# Nanobody substitutions against a Photobacterium heat-shock protein

A phenylalanine on a beta strand, accompanied by valine and isoleucine side chains and bordered by mostly acidic and polar residues, marked the site on this target, a heat-shock protein from Photobacterium. The chain used may be a single domain of the protein.

Target sequence: MKKNKFCILAMLALPLTGCFSNQHLLSESDQYVGEWVLEGGISIPGITKRQPGMIIEEDLGVAGFTGCNLFKGKVNLDDSAVNFTLPIMTHKMCLPEIVEQEQNIMNVLRHATNIEVVNETLVVDSGDRFLIFEKANKHI

Starting nanobody: QLQLVESGGGLVQAGGSMRLSCAASGSIIGDLMGWHRQAPGKQRELVAAIYIKFTSYDDSVKGRFTISRDNTKNTVYLQMNSLKVEDTAVYYCARIRLGRGADLYWGQGTQVTVSS

Every structure described here, and every gain, loss or lack of effect, was estimated by computation rather than measured. Numbering runs sequentially along each chain and follows no antibody scheme.

In the starting model, that phenylalanine, Phe130, touched the binder's Leu32 in CDR1 and Tyr51, Phe54 and Ser56 in CDR2. CDR3 reached target Glu39, Ile132 and Glu134, while binder Lys53, Asp59 and Lys62 formed salt bridges with target Glu116, Arg129 and Asp128, respectively. Each candidate was made from the parent sequence, meaning the best nanobody up to that point.

## Tyrosine 51 to glutamine

Changing tyrosine 51 to glutamine in CDR2 was predicted to impair binding severely. The tyrosine had hydrogen-bonded to target Thr121 and rested against Val123, Phe130 and Ile132, whereas this candidate could not be placed reliably. Glutamine can form hydrogen bonds, but probably could not replace a ring over that nonpolar patch.

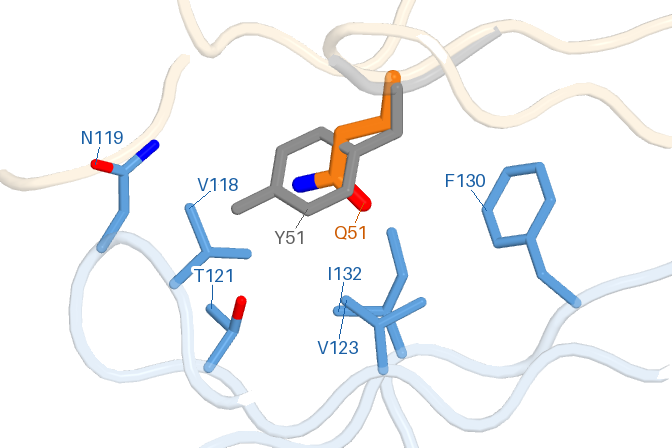
Tyrosine 51 (gray) to glutamine (orange), with target residues including Thr121, Val123, Phe130 and Ile132 in blue. Here and below, any dashes link polar atoms that lie close in one sampled model; some don't hold up in repeat predictions, and the text doesn't count them.

## Serine 56 to leucine

With serine 56 to leucine in CDR2, predicted binding was greatly reduced. Serine had sat against target Phe130, and leucine yielded no dependable pose. Although leucine often suits an aromatic neighbour, its branched, nonpolar side chain may have fitted this spot poorly.

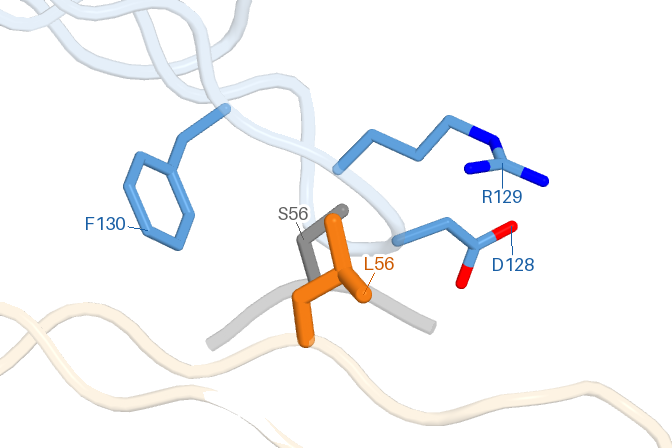
Serine 56 to leucine, beside target Asp128, Arg129 and Phe130.

## Serine 56 to lysine

Serine 56 to lysine was predicted to weaken binding sharply. No trustworthy arrangement emerged to show what replaced serine's contact with target Phe130. Repulsion from target Arg129 was a possible cause, despite the acidic Asp128 next to it.

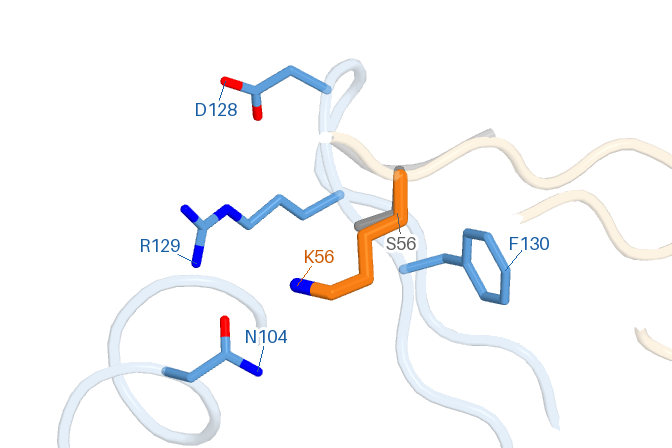
Serine 56 to lysine, with target Asp128, Arg129 and Phe130.

## Aspartate 58 to arginine

Aspartate 58 to arginine in CDR2 left predicted binding essentially unchanged, and the parent sequence was retained. Neither residue held a lasting contact with the target, which probably explained why even a charge reversal mattered so little.

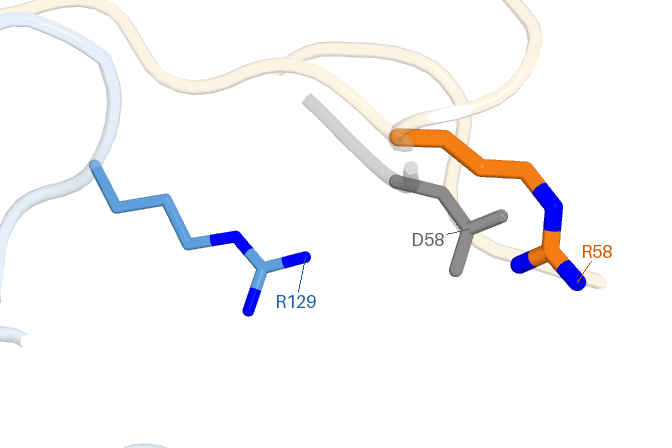
Aspartate 58 to arginine, shown with target Arg129.

## Glycine 99 to lysine

In CDR3, glycine 99 to lysine was predicted to be tolerated, but brought no gain and was not kept. The glycine backbone had hydrogen-bonded to target Glu134, which lysine only grazed. The opposite charges formed no salt bridge in the model.

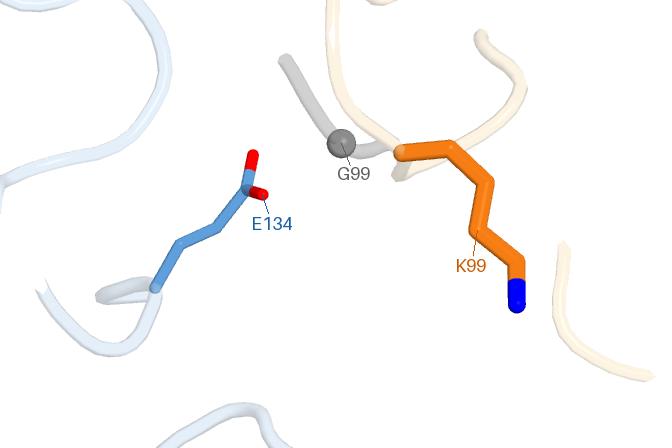
Glycine 99 to lysine, near target Glu134.

## Tyrosine 51 to valine

The modelled interaction got much weaker with tyrosine 51 to valine, and the binder's placement became uncertain. Valine is hydrophobic, but it lacks a hydroxyl for target Thr121 and was probably too short to cover Val123, Phe130 and Ile132.

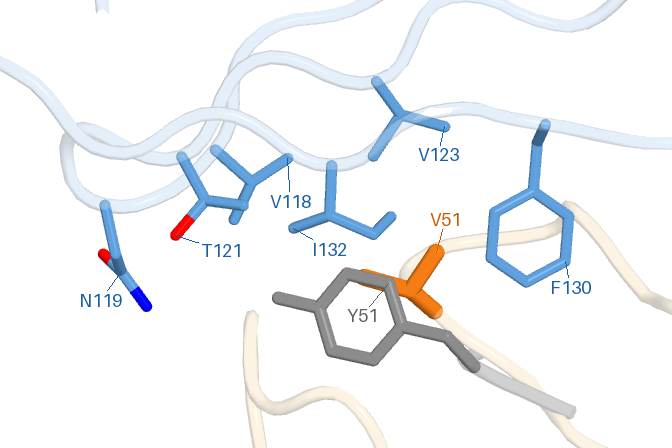
Tyrosine 51 to valine, facing target Thr121, Val123, Phe130 and Ile132.

## Tyrosine 51 to arginine and phenylalanine 54 to tyrosine

Combining tyrosine 51 to arginine with phenylalanine 54 to tyrosine was predicted to be highly damaging. Both original rings had touched target Val123 and Phe130, with binder Phe54 also meeting target Glu116 and Asp125. The candidate had no convincing pose. A charge on the nonpolar patch was a plausible cause, though this pair alone could not separate the substitutions.

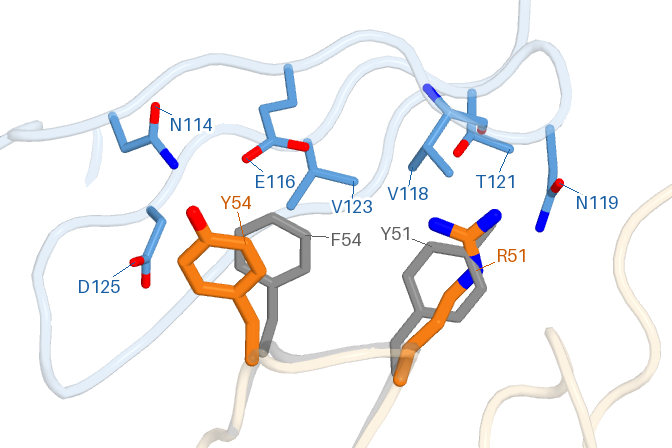
Tyrosine 51 to arginine and phenylalanine 54 to tyrosine, with target Glu116, Thr121, Val123 and Asp125.

## Aspartate 58 to glutamine

Predicted binding stayed about the same after aspartate 58 to glutamine, so the parent sequence stood. Position 58 again made no persistent contact. Binder Ala49 came to rest against target Phe130, without evident benefit.

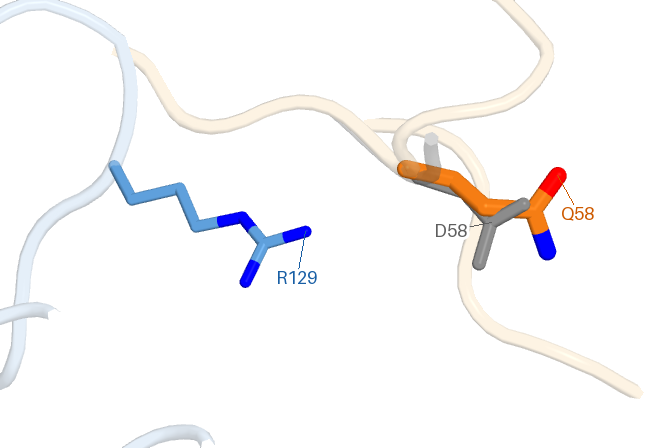
Aspartate 58 to glutamine, shown with target Arg129.

## Lysine 53 to tyrosine

Lysine 53 to tyrosine in CDR2 was predicted to impair binding, though less drastically than the earlier losses. Lysine had formed a salt bridge with target Glu116, which a neutral ring cannot do. That loss may have contributed, but the new complex was too uncertain to interpret.

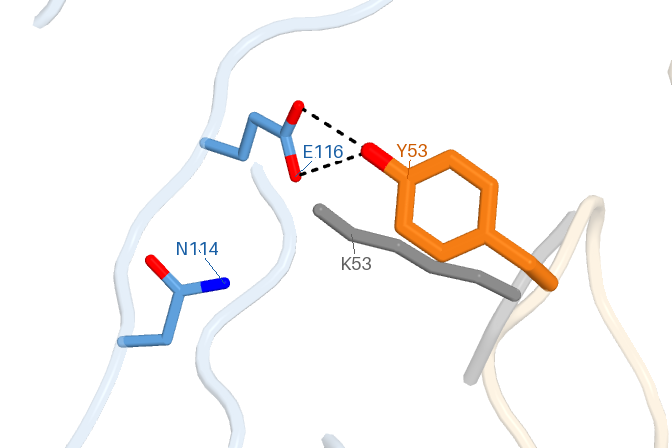
Lysine 53 to tyrosine, near target Asn114 and Glu116.

## Serine 56 to glutamine

Serine 56 to glutamine was predicted to improve binding, and this candidate became the parent sequence. Glutamine preserved the contact with target Phe130, added packing against Arg129 and hydrogen-bonded to the Phe130 backbone. Its neutral amide apparently offered a reach and bonding geometry that serine, leucine and lysine had not.

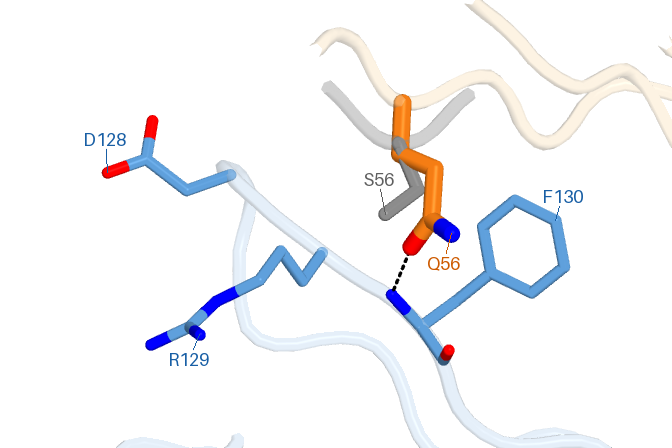
Serine 56 to glutamine, beside target Asp128, Arg129 and Phe130.

## Lysine 53 to arginine and glutamine 56 to tyrosine

Lysine 53 to arginine together with glutamine 56 to tyrosine greatly reduced predicted binding. Arginine maintained the salt bridge with target Glu116. Tyrosine still lay against target Arg129 and Phe130, but the backbone hydrogen bond disappeared. This pointed toward position 56, although neither substitution was tested alone.

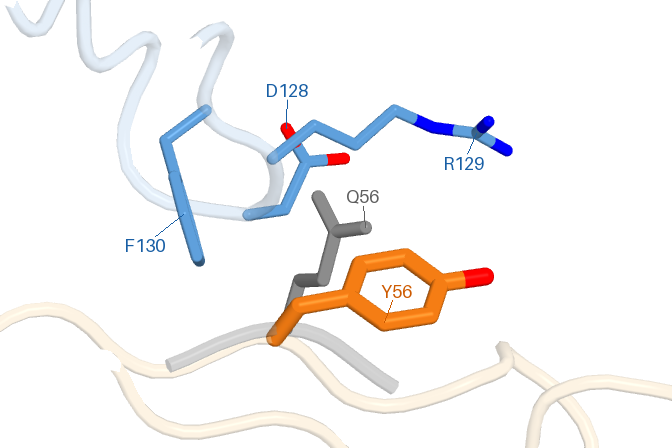
Glutamine 56 to tyrosine, with target Asp128, Arg129 and Phe130.

## Phenylalanine 54 to tyrosine and isoleucine 96 to lysine

With phenylalanine 54 to tyrosine in CDR2 and isoleucine 96 to lysine in CDR3, the modelled interaction got stronger, and both were carried forward. Tyr54 kept the ring contacts with target Val123, Asp125 and Phe130 while gaining hydrogen bonds to Asn114 and Glu116. Lys96 lay against target Glu39 and formed a salt bridge with it, where isoleucine had only brushed past.

Both changes seemed suited to the polar rim, and the credit could not be divided. The result also suggested that arginine 51 had been the liability in the earlier pair containing Tyr54.

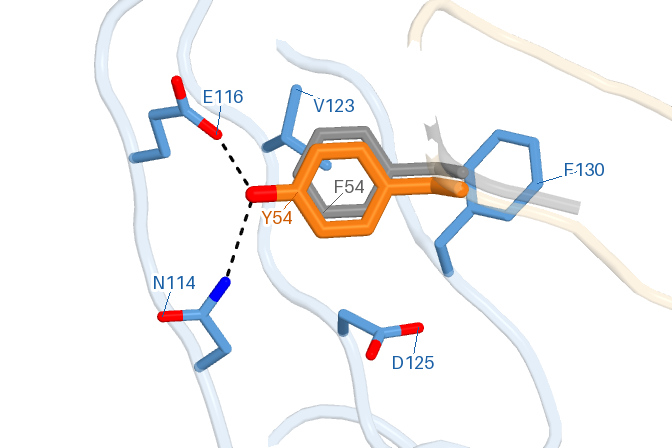
Phenylalanine 54 to tyrosine, among target Asn114, Glu116, Val123, Asp125 and Phe130.

## Tyrosine 51 to arginine

On its own, tyrosine 51 to arginine was predicted to weaken binding severely. No reliable pose remained in place of the one that had set tyrosine against target Thr121 and the hydrophobic patch. Taken with glutamine and valine, arginine suggested that polarity, hydrophobicity or length could not stand in for a hydroxyl-bearing ring.

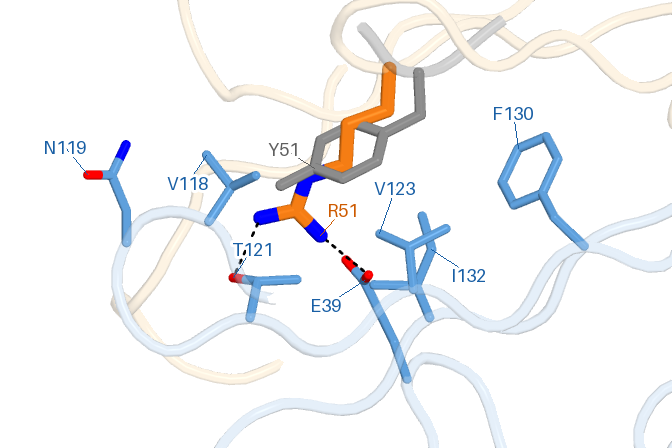
Tyrosine 51 to arginine, facing target Thr121, Val123, Phe130 and Ile132.

## Tyrosine 54 to glutamine and glutamine 56 to tryptophan

Tyrosine 54 to glutamine plus glutamine 56 to tryptophan was predicted to be very damaging. The pair removed both the ring lying on target Val123 and Phe130 and the amide bonded to the Phe130 backbone. Either loss, or tryptophan's bulk, could have been responsible, and the poorly defined complex did not distinguish them.

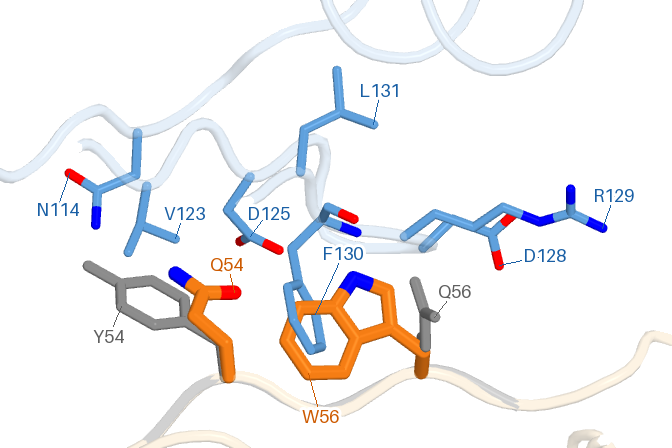
Tyrosine 54 to glutamine and glutamine 56 to tryptophan, with target Val123, Asp125, Arg129 and Phe130.

## Leucine 98 to isoleucine and glycine 99 to proline

In CDR3, leucine 98 to isoleucine with glycine 99 to proline was predicted to strengthen binding, and both entered the parent sequence. Position 98 stayed against target Glu39, left Ile132 and gained a backbone hydrogen bond to Asn119. Proline traded glycine's hydrogen bond to target Glu134 for packing against Glu120 and Glu134.

Elsewhere, the backbone of binder Arg100 took up a bond to target Glu134, while binder Tyr51 and the Gly30 backbone bonded to target Asn119. Proline and beta-branched isoleucine both restrict backbone motion, so together they may have settled the loop into a better-fitting shape.

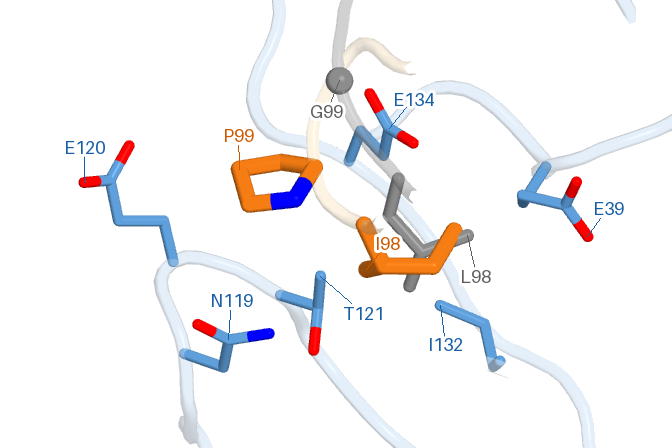
Leucine 98 to isoleucine and glycine 99 to proline, near target Glu39, Asn119, Glu120, Ile132 and Glu134.

## Tyrosine 51 to asparagine and proline 99 to tyrosine

After tyrosine 51 to asparagine and proline 99 to tyrosine, the modelled interaction got far weaker, with no credible placement. Tyr51 had linked the target's hydrophobic patch to Asn119 and Thr121, and Pro99 had touched target Glu120 and Glu134. Earlier candidates made the loss of Tyr51 a likely cause, leaving the effect at position 99 unknown.

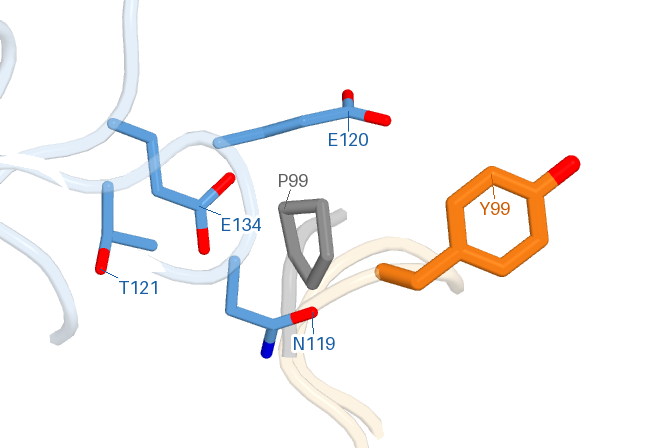
Proline 99 to tyrosine, with target Asn119, Glu120, Thr121 and Glu134.

## Leucine 32 to histidine

Leucine 32 to histidine in CDR1 was predicted to impair binding greatly. Leucine had nestled against target Phe130 and Ile132, whereas histidine only skimmed Ile132. Binder Ile98 picked up a contact with that same target residue but did not compensate. The polar imidazole was probably a poor match for this greasy surface.

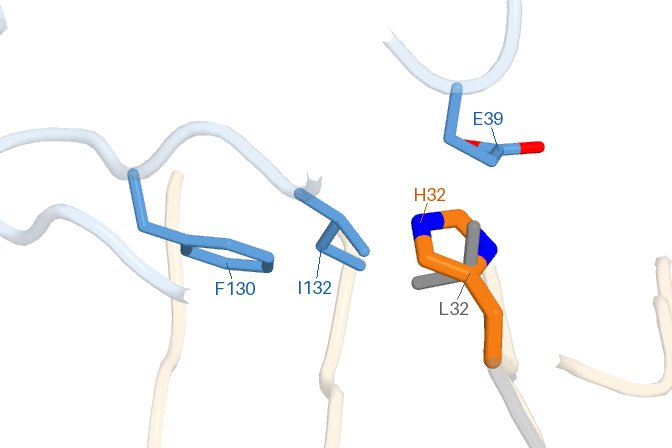
Leucine 32 to histidine, near target Glu39, Phe130 and Ile132.

## The combined substitutions at 54, 56, 96, 98 and 99

The best design carried phenylalanine 54 to tyrosine, serine 56 to glutamine, isoleucine 96 to lysine, leucine 98 to isoleucine and glycine 99 to proline. Its predicted binding was greatly improved over the start, and its interface was modelled with confidence.

Final nanobody: QLQLVESGGGLVQAGGSMRLSCAASGSIIGDLMGWHRQAPGKQRELVAAIYIKYTQYDDSVKGRFTISRDNTKNTVYLQMNSLKVEDTAVYYCARKRIPRGADLYWGQGTQVTVSS

In this model, binder Arg100 formed a salt bridge with target Glu120, and binder Lys62 still paired with target Asp128. The starting salt bridges of binder Lys53 and Asp59 were no longer evident, and Asp59 lay close to the like charge of target Asp128.

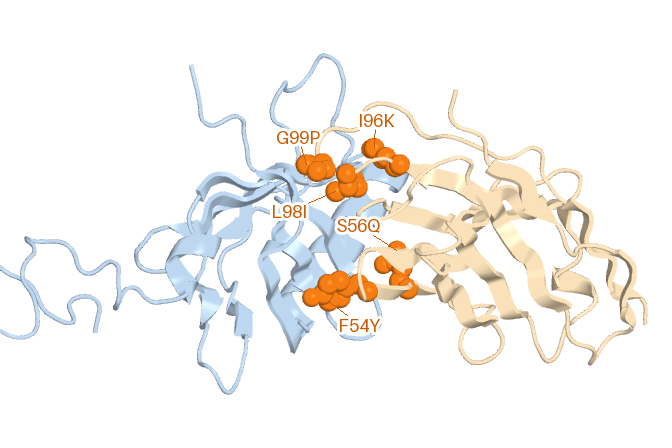
The whole final complex, with the target pale blue, the binder pale orange and side chains that differ from the start as orange spheres.

## What the target asked of a binder

The predictions favored nonpolar cover for target Val123, Phe130 and Ile132, supplied by leucine at binder position 32, tyrosine at 51 and an aromatic ring at 54. At 56 they favored glutamine, whose amide could reach the target's backbone. Around the acidic rim, they favored two pairs whose members' benefits were never isolated: Tyr54 with Lys96, adding hydrogen bonds and a salt bridge, and Ile98 with Pro99, accompanied by new backbone bonds.

The predictions argued against replacing binder Tyr51, or placing histidine at 32, tyrosine at 53, or leucine or lysine at 56. Large aromatics at 56 were also suspect, though seen only in pairs. Added positive charge at 58 or 99 earned nothing, so even on this acidic surface a new charge appeared to need a partner it could actually engage.